# Tuning a nanobody against a Herbaspirillum HPt domain-containing protein

The target is an HPt domain-containing protein from Herbaspirillum.

Target sequence: MNDNQYQHINPEPLLEAMGGDAAACRHMFGTFAQSAPATFGRLEDAIKADDAQQVKREAHSLKSMTALVGAGPLTDMLKAIEQQSRAEPPQSAQPQLPELKKLFAAVAGEVRHYVEQVGVPH

Starting nanobody, numbered sequentially rather than by an antibody scheme: QVQLVESGGGMVQPGGSLRLSCAASGFTFDDYIDSWVRRAPGKGPEWVSDINPIMNSIWYADSVKGRFTISRDNAKNTLYLQMNSLKPEDTALYYCARLPFDSEGIQVHWGQGTQVTVSS

This is the structural model for those sequences.
Amino acid sequence: MNDNQYQHINPEPLLEAMGGDAAACRHMFGTFAQSAPATFGRLEDAIKADDAQQVKREAHSLKSMTALVGAGPLTDMLKAIEQQSRAEPPQSAQPQLPELKKLFAAVAGEVRHYVEQVGVPH
Amino acid sequence: QVQLVESGGGMVQPGGSLRLSCAASGFTFDDYIDSWVRRAPGKGPEWVSDINPIMNSIWYADSVKGRFTISRDNAKNTLYLQMNSLKPEDTALYYCARLPFDSEGIQVHWGQGTQVTVSS
């Protein structure tokens, strides 16, 4: 069985779910690359502003994207941030922002590598 | 019990049009990607279009771009594929597929398919 070569993403569950359609799987990872950076930017801004409603919305959206690419630890962090935004009073996610940025950058880099490497150049 | 049921397939001459429908039932109001997937004779699955309401994005495979249009009617819980300028290579069994985000892991739900045949 081919081992997952990535530290922060895992393409195998989605590829398997899609019946081995590598082009479709690459498309899904490409969608992350196209949309996730803007969503992350809005999440970062919302965290800095302690805007709990916006943090909830952006964390939920980004969490769905990170789940598709198999980014487990990042997905778990986004779940926690979403839960913090719902607390009474809301708990700020500013303490998590440095690690969140680091994990997102690592995931985004690996997604870009996957899209460019597996079977089809850009 | 969750169910996806396709309809609207048939025989059509090259250059013709068809509109496929996929009625979804038994699903809760979860976030999901809806897709149209086709299987041509003797071939594996080919994803032809996706609609993702979370990312507000629509995607088409290059082979159908400009000719096919995906849409959803949330009130009717129905997915559509408008197929224009049909070609013989579009001949396939067309499935709708639903990928819920709220489930642990990734699980694709499939319909049973509707046949599209494009021939002179």

All structures and effects on binding described here are computed, not measured.

## The CDR loops and the target's helices

The first mutant puts valine in place of the binder's Trp59 and isoleucine in place of Phe101. In the starting design, Trp59 rests on the target's His27, and Phe101 on its Ser64 and Leu68. The pair is predicted to preserve affinity, and the starting design remains the current lead. No reliable pose emerges, so how the smaller side chains are accommodated is unclear.

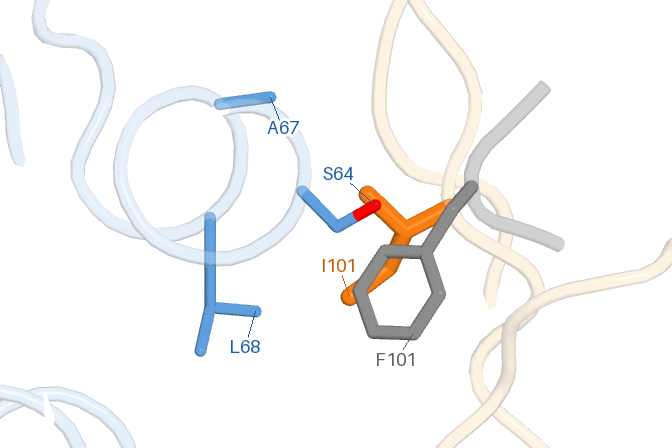
Isoleucine in place of Phe101 beside target Ser64, Ala67 and Leu68, with the old side chain gray, the new one orange and target residues blue. Dashes in these pictures mark polar contacts in a single prediction; the discussion ignores those that don't recur across predictions.

Next come threonine in place of Asp31 and tyrosine in place of both Trp59 and Leu99. Asp31 hydrogen-bonds to target His60, Trp59 meets target His27, and Leu99 grazes target Leu14 and Leu68. This binder is expected to grip about as well as the current lead, which stays. Thr31 brushes target Ser64, Tyr59 keeps the His27 contact, and Tyr99 reaches target Met18. Added packing may offset the lost hydrogen bond.

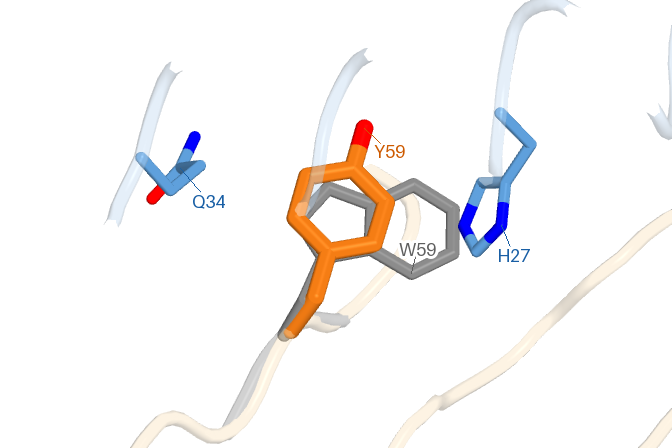
Tyrosine in place of Trp59, with target His27 and Gln34.

Another mutant has tyrosine in place of Asp31, the partner of target His60, and glutamate in place of Ile33, which lies against target Met28 and Leu68. Predicted binding is less potent than the current lead's, and both changes are dropped. The pose is uncertain, but a charge on that greasy patch would plausibly be costly.

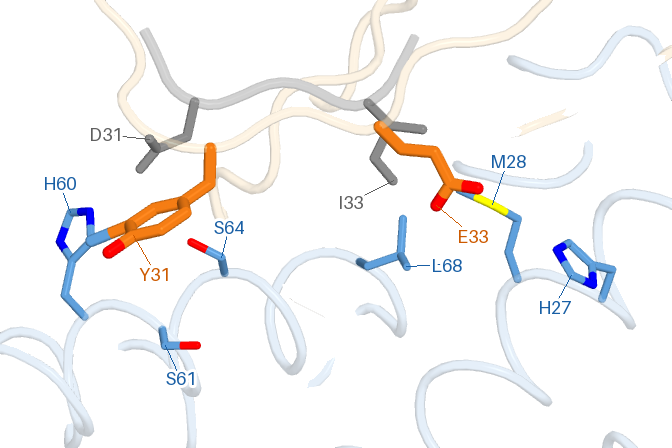
Glutamate in place of Ile33 and tyrosine in place of Asp31, with target Met28, His60 and Leu68.

Leucine in place of both Ile33 and Met55 is then combined with aspartate in place of Val108. On the target, Ile33 covers Met28 and Leu68, Met55 spans Thr31, Ser35 and Met65, and Val108 touches Ala17. The modelled binder is less sticky than the current lead and is set aside. There is no dependable pose, though burying aspartate against alanine is one possible penalty.

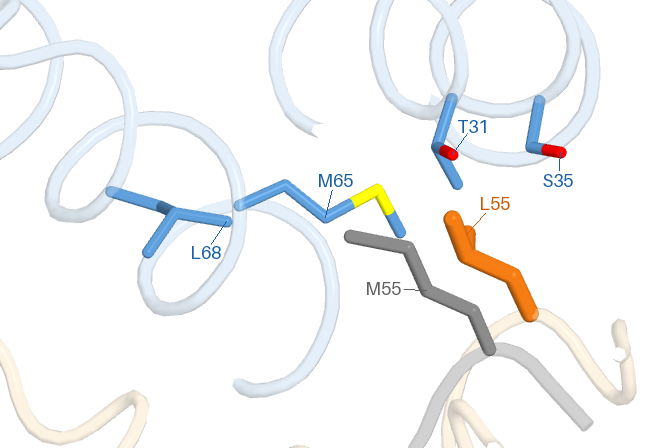
Leucine in place of Met55, with target Thr31, Ser35, Met65 and Leu68.

## CDR2 and CDR3 around the target's Ser64

Three CDR2 changes arrive together: phenylalanine in place of Asn52, valine in place of Ile54 and threonine in place of Ser57. Asn52 has no steady partner, Ile54 leans on target Ser64, and Ser57 skims target Thr31. The mutant is computed to enhance affinity and becomes the current lead.

In a shifted pose, Phe52 meets target Thr31, Met65 and Leu68, Val54 meets target His60 and Ser61, and Thr57 takes over the Met65 contact from binder Met55. The new ring may fill unused nonpolar space, although no single change can be credited.

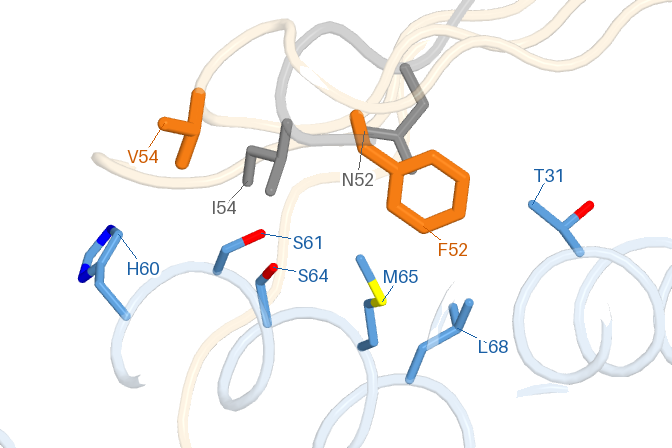
Valine in place of Ile54 and phenylalanine in place of Asn52, with target Thr31, His60, Ser61, Met65 and Leu68.

The following mutant carries asparagine in place of Phe52, which touches target Thr31, Met65 and Leu68, and glycine in place of Asn56, which has no lasting contact. Its predicted grip is worse, so the current lead stands. No trustworthy pose is available; lost ring packing, a looser loop or both could be responsible.

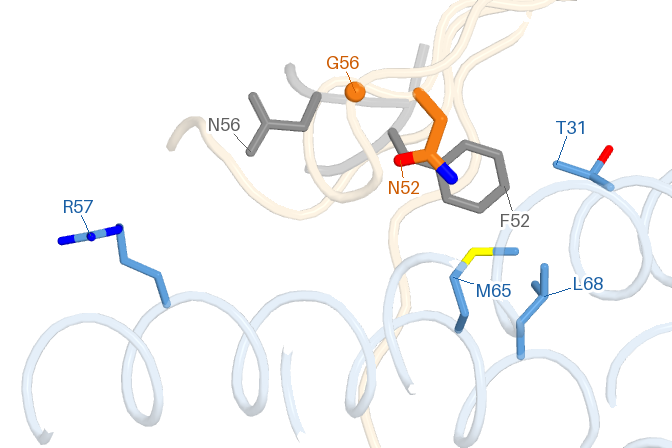
Asparagine in place of Phe52 and glycine in place of Asn56, with target Thr31, Arg57, Met65 and Leu68.

In CDR3, glutamate goes in place of Leu99 and leucine in place of Phe101. In the current lead, Leu99 sits on target Met28, and Phe101 on target Ser64 and Ala67. The changes are predicted to render binding far less potent and are discarded. The pose is unresolved, but since an earlier mutant tolerates tyrosine at 99 and another isoleucine at 101, a charge facing methionine is the likelier cause.

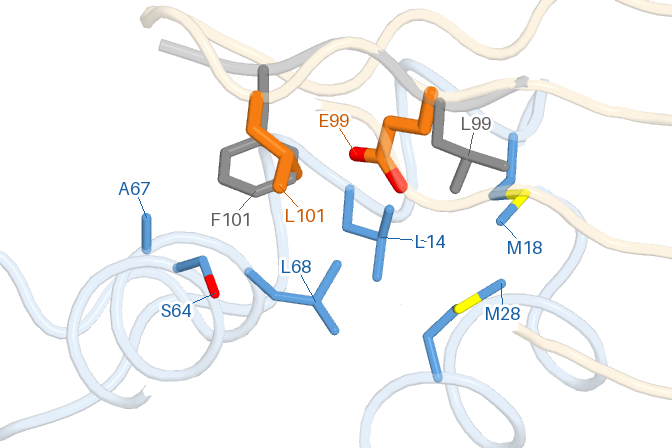
Leucine in place of Phe101 and glutamate in place of Leu99, overlaid on the earlier pose with target Met28, Ser64 and Ala67.

## Binder positions 50 and 106 and the surrounding loops

Serine in place of Asp50 is paired with phenylalanine in place of Ile106. Asp50 hydrogen-bonds to target His27, while Ile106 nestles against target Leu14 and Leu68. The modelled binder is far stickier toward the target and becomes the current lead, keeping the three earlier CDR2 changes.

Ser50 only grazes target Met18 and Met28, whereas Phe106 spreads over target Pro13, Ala67, Gly70 and Gly72. The pose shifts: binder Ser35 hydrogen-bonds to the backbone of target Ala17, and framework residues Val37 and Pro45 reach target Gly19. Proline, alanine and glycine offer a shallow surface that probably suits a flat ring, and giving up the His27 bond may let the binder settle differently.

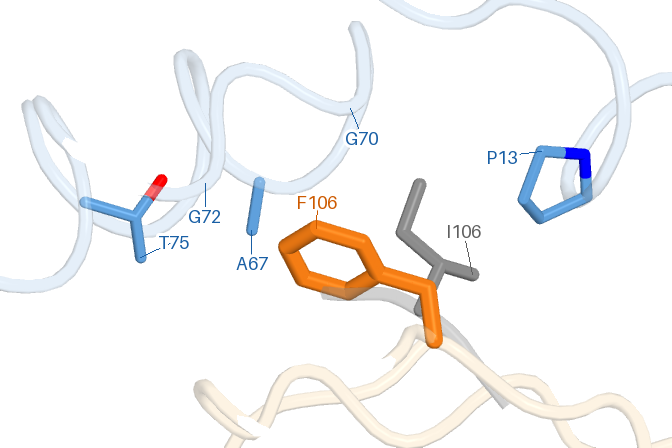
Phenylalanine in place of Ile106, with target Pro13, Ala67, Gly70 and Gly72.

The next mutant has glutamate in place of Asp34, aspartate in place of Ser50 and isoleucine in place of Phe106. Asp34 lacks a steady partner, Ser50 brushes target Met18 and Met28, and Phe106 covers the patch around target Gly70. The combination is predicted to lower affinity greatly and is rejected.

Glu34 makes no stable contact, Asp50 bonds to target His27 and Thr31, and Ile106 meets target Pro13, Leu14, Ala17 and Leu68. The binder moves, losing its Ala17 backbone bond and Gly19 contacts, and the aspartate's hydrogen bonds apparently cannot compensate.

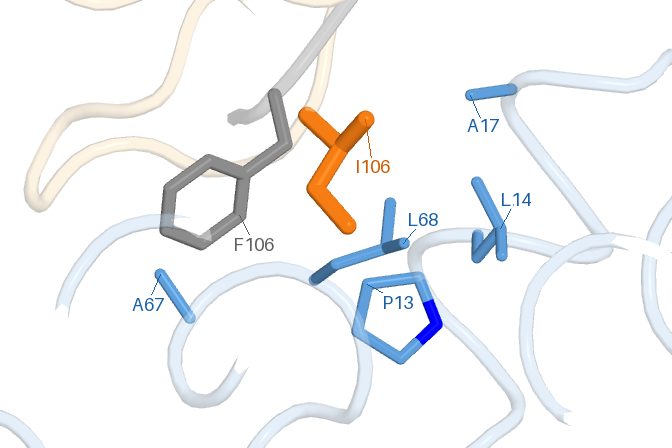
Isoleucine in place of Phe106, with target Pro13, Leu14, Ala17, Ala67 and Leu68.

Alanine in place of Ile33 and glycine in place of Pro53 now accompany isoleucine in place of Phe106. Ile33 touches target Leu14, Pro53 has no regular contact, and Phe106 lies on its shallow patch. This binder is expected to grip worse than the current lead and is not kept. Ala33 only skims target Leu14 and Leu68, Gly53 skims target Ser64, and Ile106 holds just target Pro13. Smaller side chains probably leave the interface less well filled.

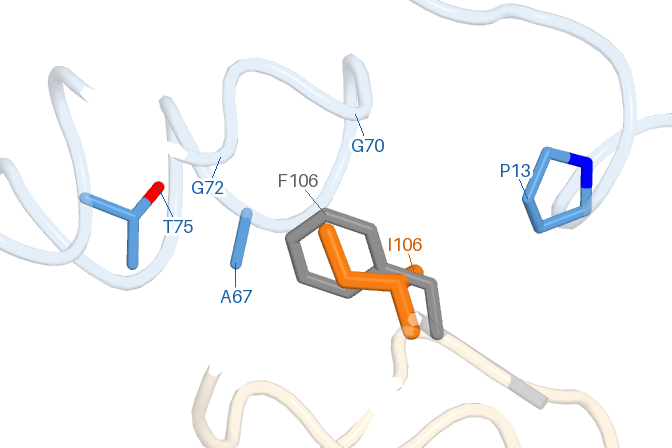
Isoleucine in place of Phe106, with target Pro13, Ala67, Gly70 and Gly72.

Isoleucine in place of Phe106 is then tried alone, replacing the ring that lies on target Pro13, Ala67, Gly70 and Gly72. Computed binding is far less potent, so the current lead keeps phenylalanine. Ile106 reaches only target Pro13 and Leu14. The Ala17 backbone bond and Gly19 contacts disappear, although binder Trp59 gains hydrogen bonds to target His27 and Thr31. This isolates position 106 as important, probably because a branched side chain cannot cover what the ring does.

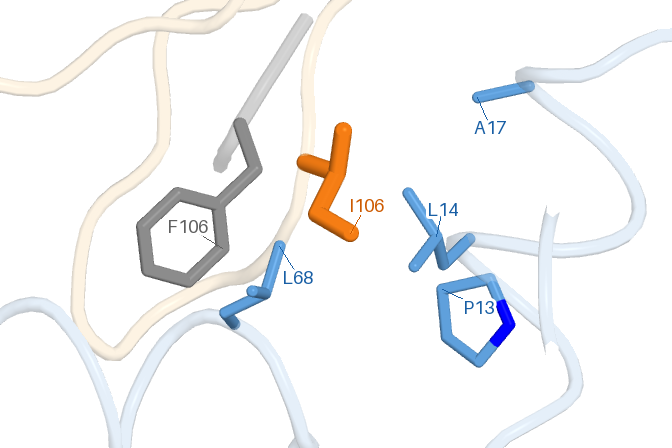
Isoleucine in place of Phe106, with target Pro13, Leu14, Ala17 and Leu68.

Another single change puts glycine in place of Asn56, a CDR2 residue with no steady hold on the target. It renders the modelled binder less sticky than the current lead and is dropped. Gly56 has no partner either, but binder Phe52 trades target Ser64 for Met28. The cost may be indirect, with glycine loosening the loop that presents the ring.

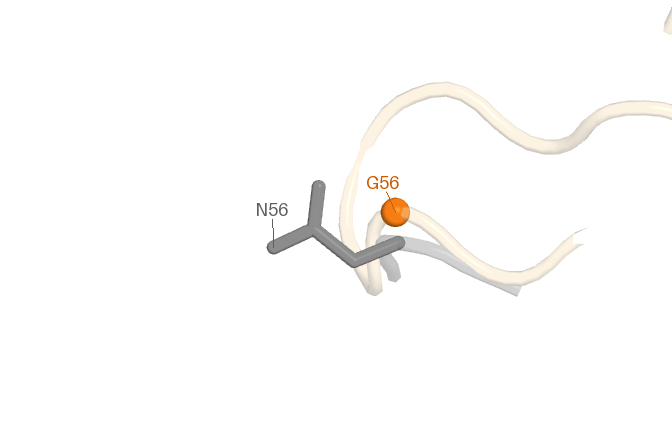
Glycine in place of Asn56, with no target residue close enough to draw.

Leucine in place of Pro100 comes with isoleucine in place of Phe106. Pro100 makes no lasting contact, while Phe106 covers target Pro13 and the surface around Gly70. The mutant is predicted to lower affinity sharply, leaving the current lead unchanged. Leu100 finds no partner, Ile106 sits on target Pro13 and Leu14, and binder Trp59 gains a bond to target His27. Losing the ring could account for the result, so the effect of Leu100 is unknown.

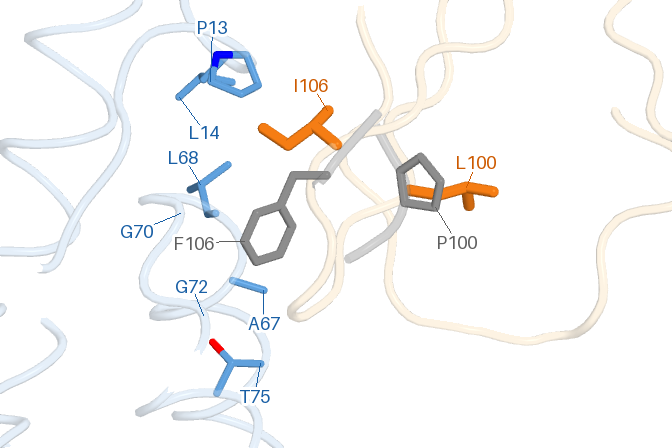
Isoleucine in place of Phe106 and leucine in place of Pro100, with target Pro13, Leu14, Ala67 and Gly70.

In CDR2, aspartate in place of Ser50 joins asparagine in place of Phe52. Ser50 lightly touches target Met18 and Met28, and Phe52 presses on target Ser64 and Leu68. The predicted grip is far worse than the current lead's, and neither change is kept.

Asp50 lies against target Met28, Asn52 has no steady contact, and the shifted binder loses its Ala17 backbone bond and Gly19 contacts despite retaining Phe106. A charge beside methionine and the missing ring may both contribute.

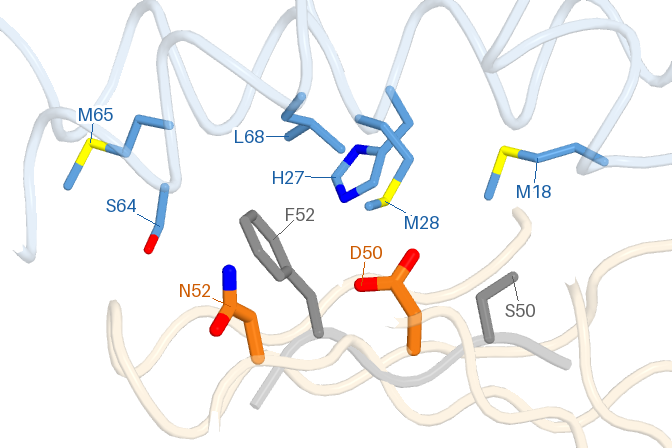
Asparagine in place of Phe52 and aspartate in place of Ser50, with target Met18, Met28, Ser64 and Leu68.

## CDR1 and the wider binding face

In CDR1, serine goes in place of Phe29, which has no persistent contact with the target. The change is predicted to render binding more potent, and this mutant becomes the current lead. Ser29 has no steady partner either, so the contacts do not explain the gain. A subtle adjustment of the loop is one possibility.

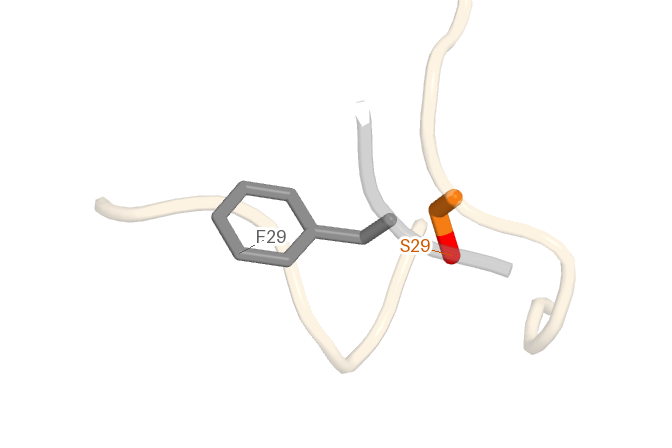
Serine in place of Phe29, with no target residue close enough to draw.

A further mutant combines aspartate in place of Ser50, glycine in place of Asn56 and isoleucine in place of Phe106. Ser50 grazes target Met18 and Met28, Asn56 has no regular partner, and Phe106 rests on target Pro13 and Gly70. The modelled binder is far less sticky, and the current lead stands.

Asp50 bonds to target His27, and Ile106 turns to target Leu14 and Leu68. As the pose shifts, binder Asp31 swaps its hydrogen bond from target Ser64 to His60, and the Ala17 backbone bond is lost. These contacts resemble the starting design's, suggesting a return toward that less favorable arrangement.

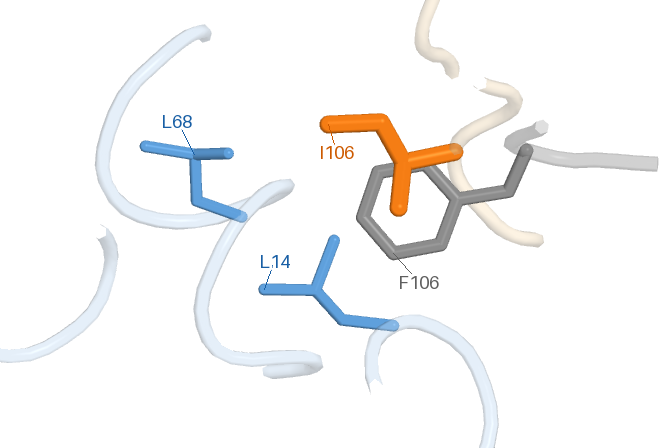
Isoleucine in place of Phe106, with target Leu14 and Leu68.

## The whole interface

The best design overall is the current lead, carrying Ser29, Ser50, Phe52, Val54, Thr57 and Phe106. It is predicted to bind far better than the starting nanobody, and its interface is modelled with confidence.

Final sequence: QVQLVESGGGMVQPGGSLRLSCAASGFTSDDYIDSWVRRAPGKGPEWVSSIFPVMNTIWYADSVKGRFTISRDNAKNTLYLQMNSLKPEDTALYYCARLPFDSEGFQVHWGQGTQVTVSS

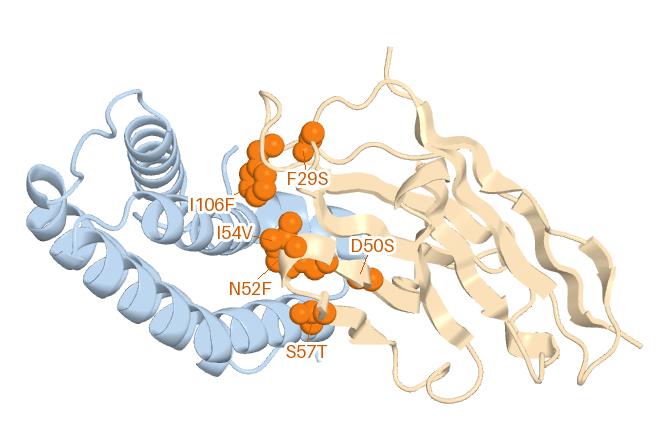
The final complex, with the target pale blue, the binder pale orange and side chains that differ from the start as orange spheres.

The predictions favor a largely nonpolar binding face. The clearest preference is for a flat aromatic ring at binder position 106, over target Pro13 and Gly70. They also favor phenylalanine at 52, against target Ser64 and Leu68, and a small neutral residue at 50, though neither is tested alone. Serine at 29 and asparagine at 56 are preferred to the alternatives tried, even without steady contacts.

Around these, the binder's hydrophobic Ile33, Trp47, Met55, Leu99, Phe101 and Val108 cover a target surface that includes Leu14, Ala17, Met18, Met28, Met65 and Leu68, while framework Val37 and Pro45 meet target Gly19. Hydrogen bonds link binder Asp31, Ser35, Trp59 and Trp110 to the target's Ser64, Ala17 backbone, Thr31 and Glu16, respectively.

The predictions argue against isoleucine at 106 and glycine at 56. From combined changes only, they also disfavor acidic side chains at 33, 50, 99 and 108. Extra hydrogen bonds to target His27 do not appear to make up for lost aromatic packing.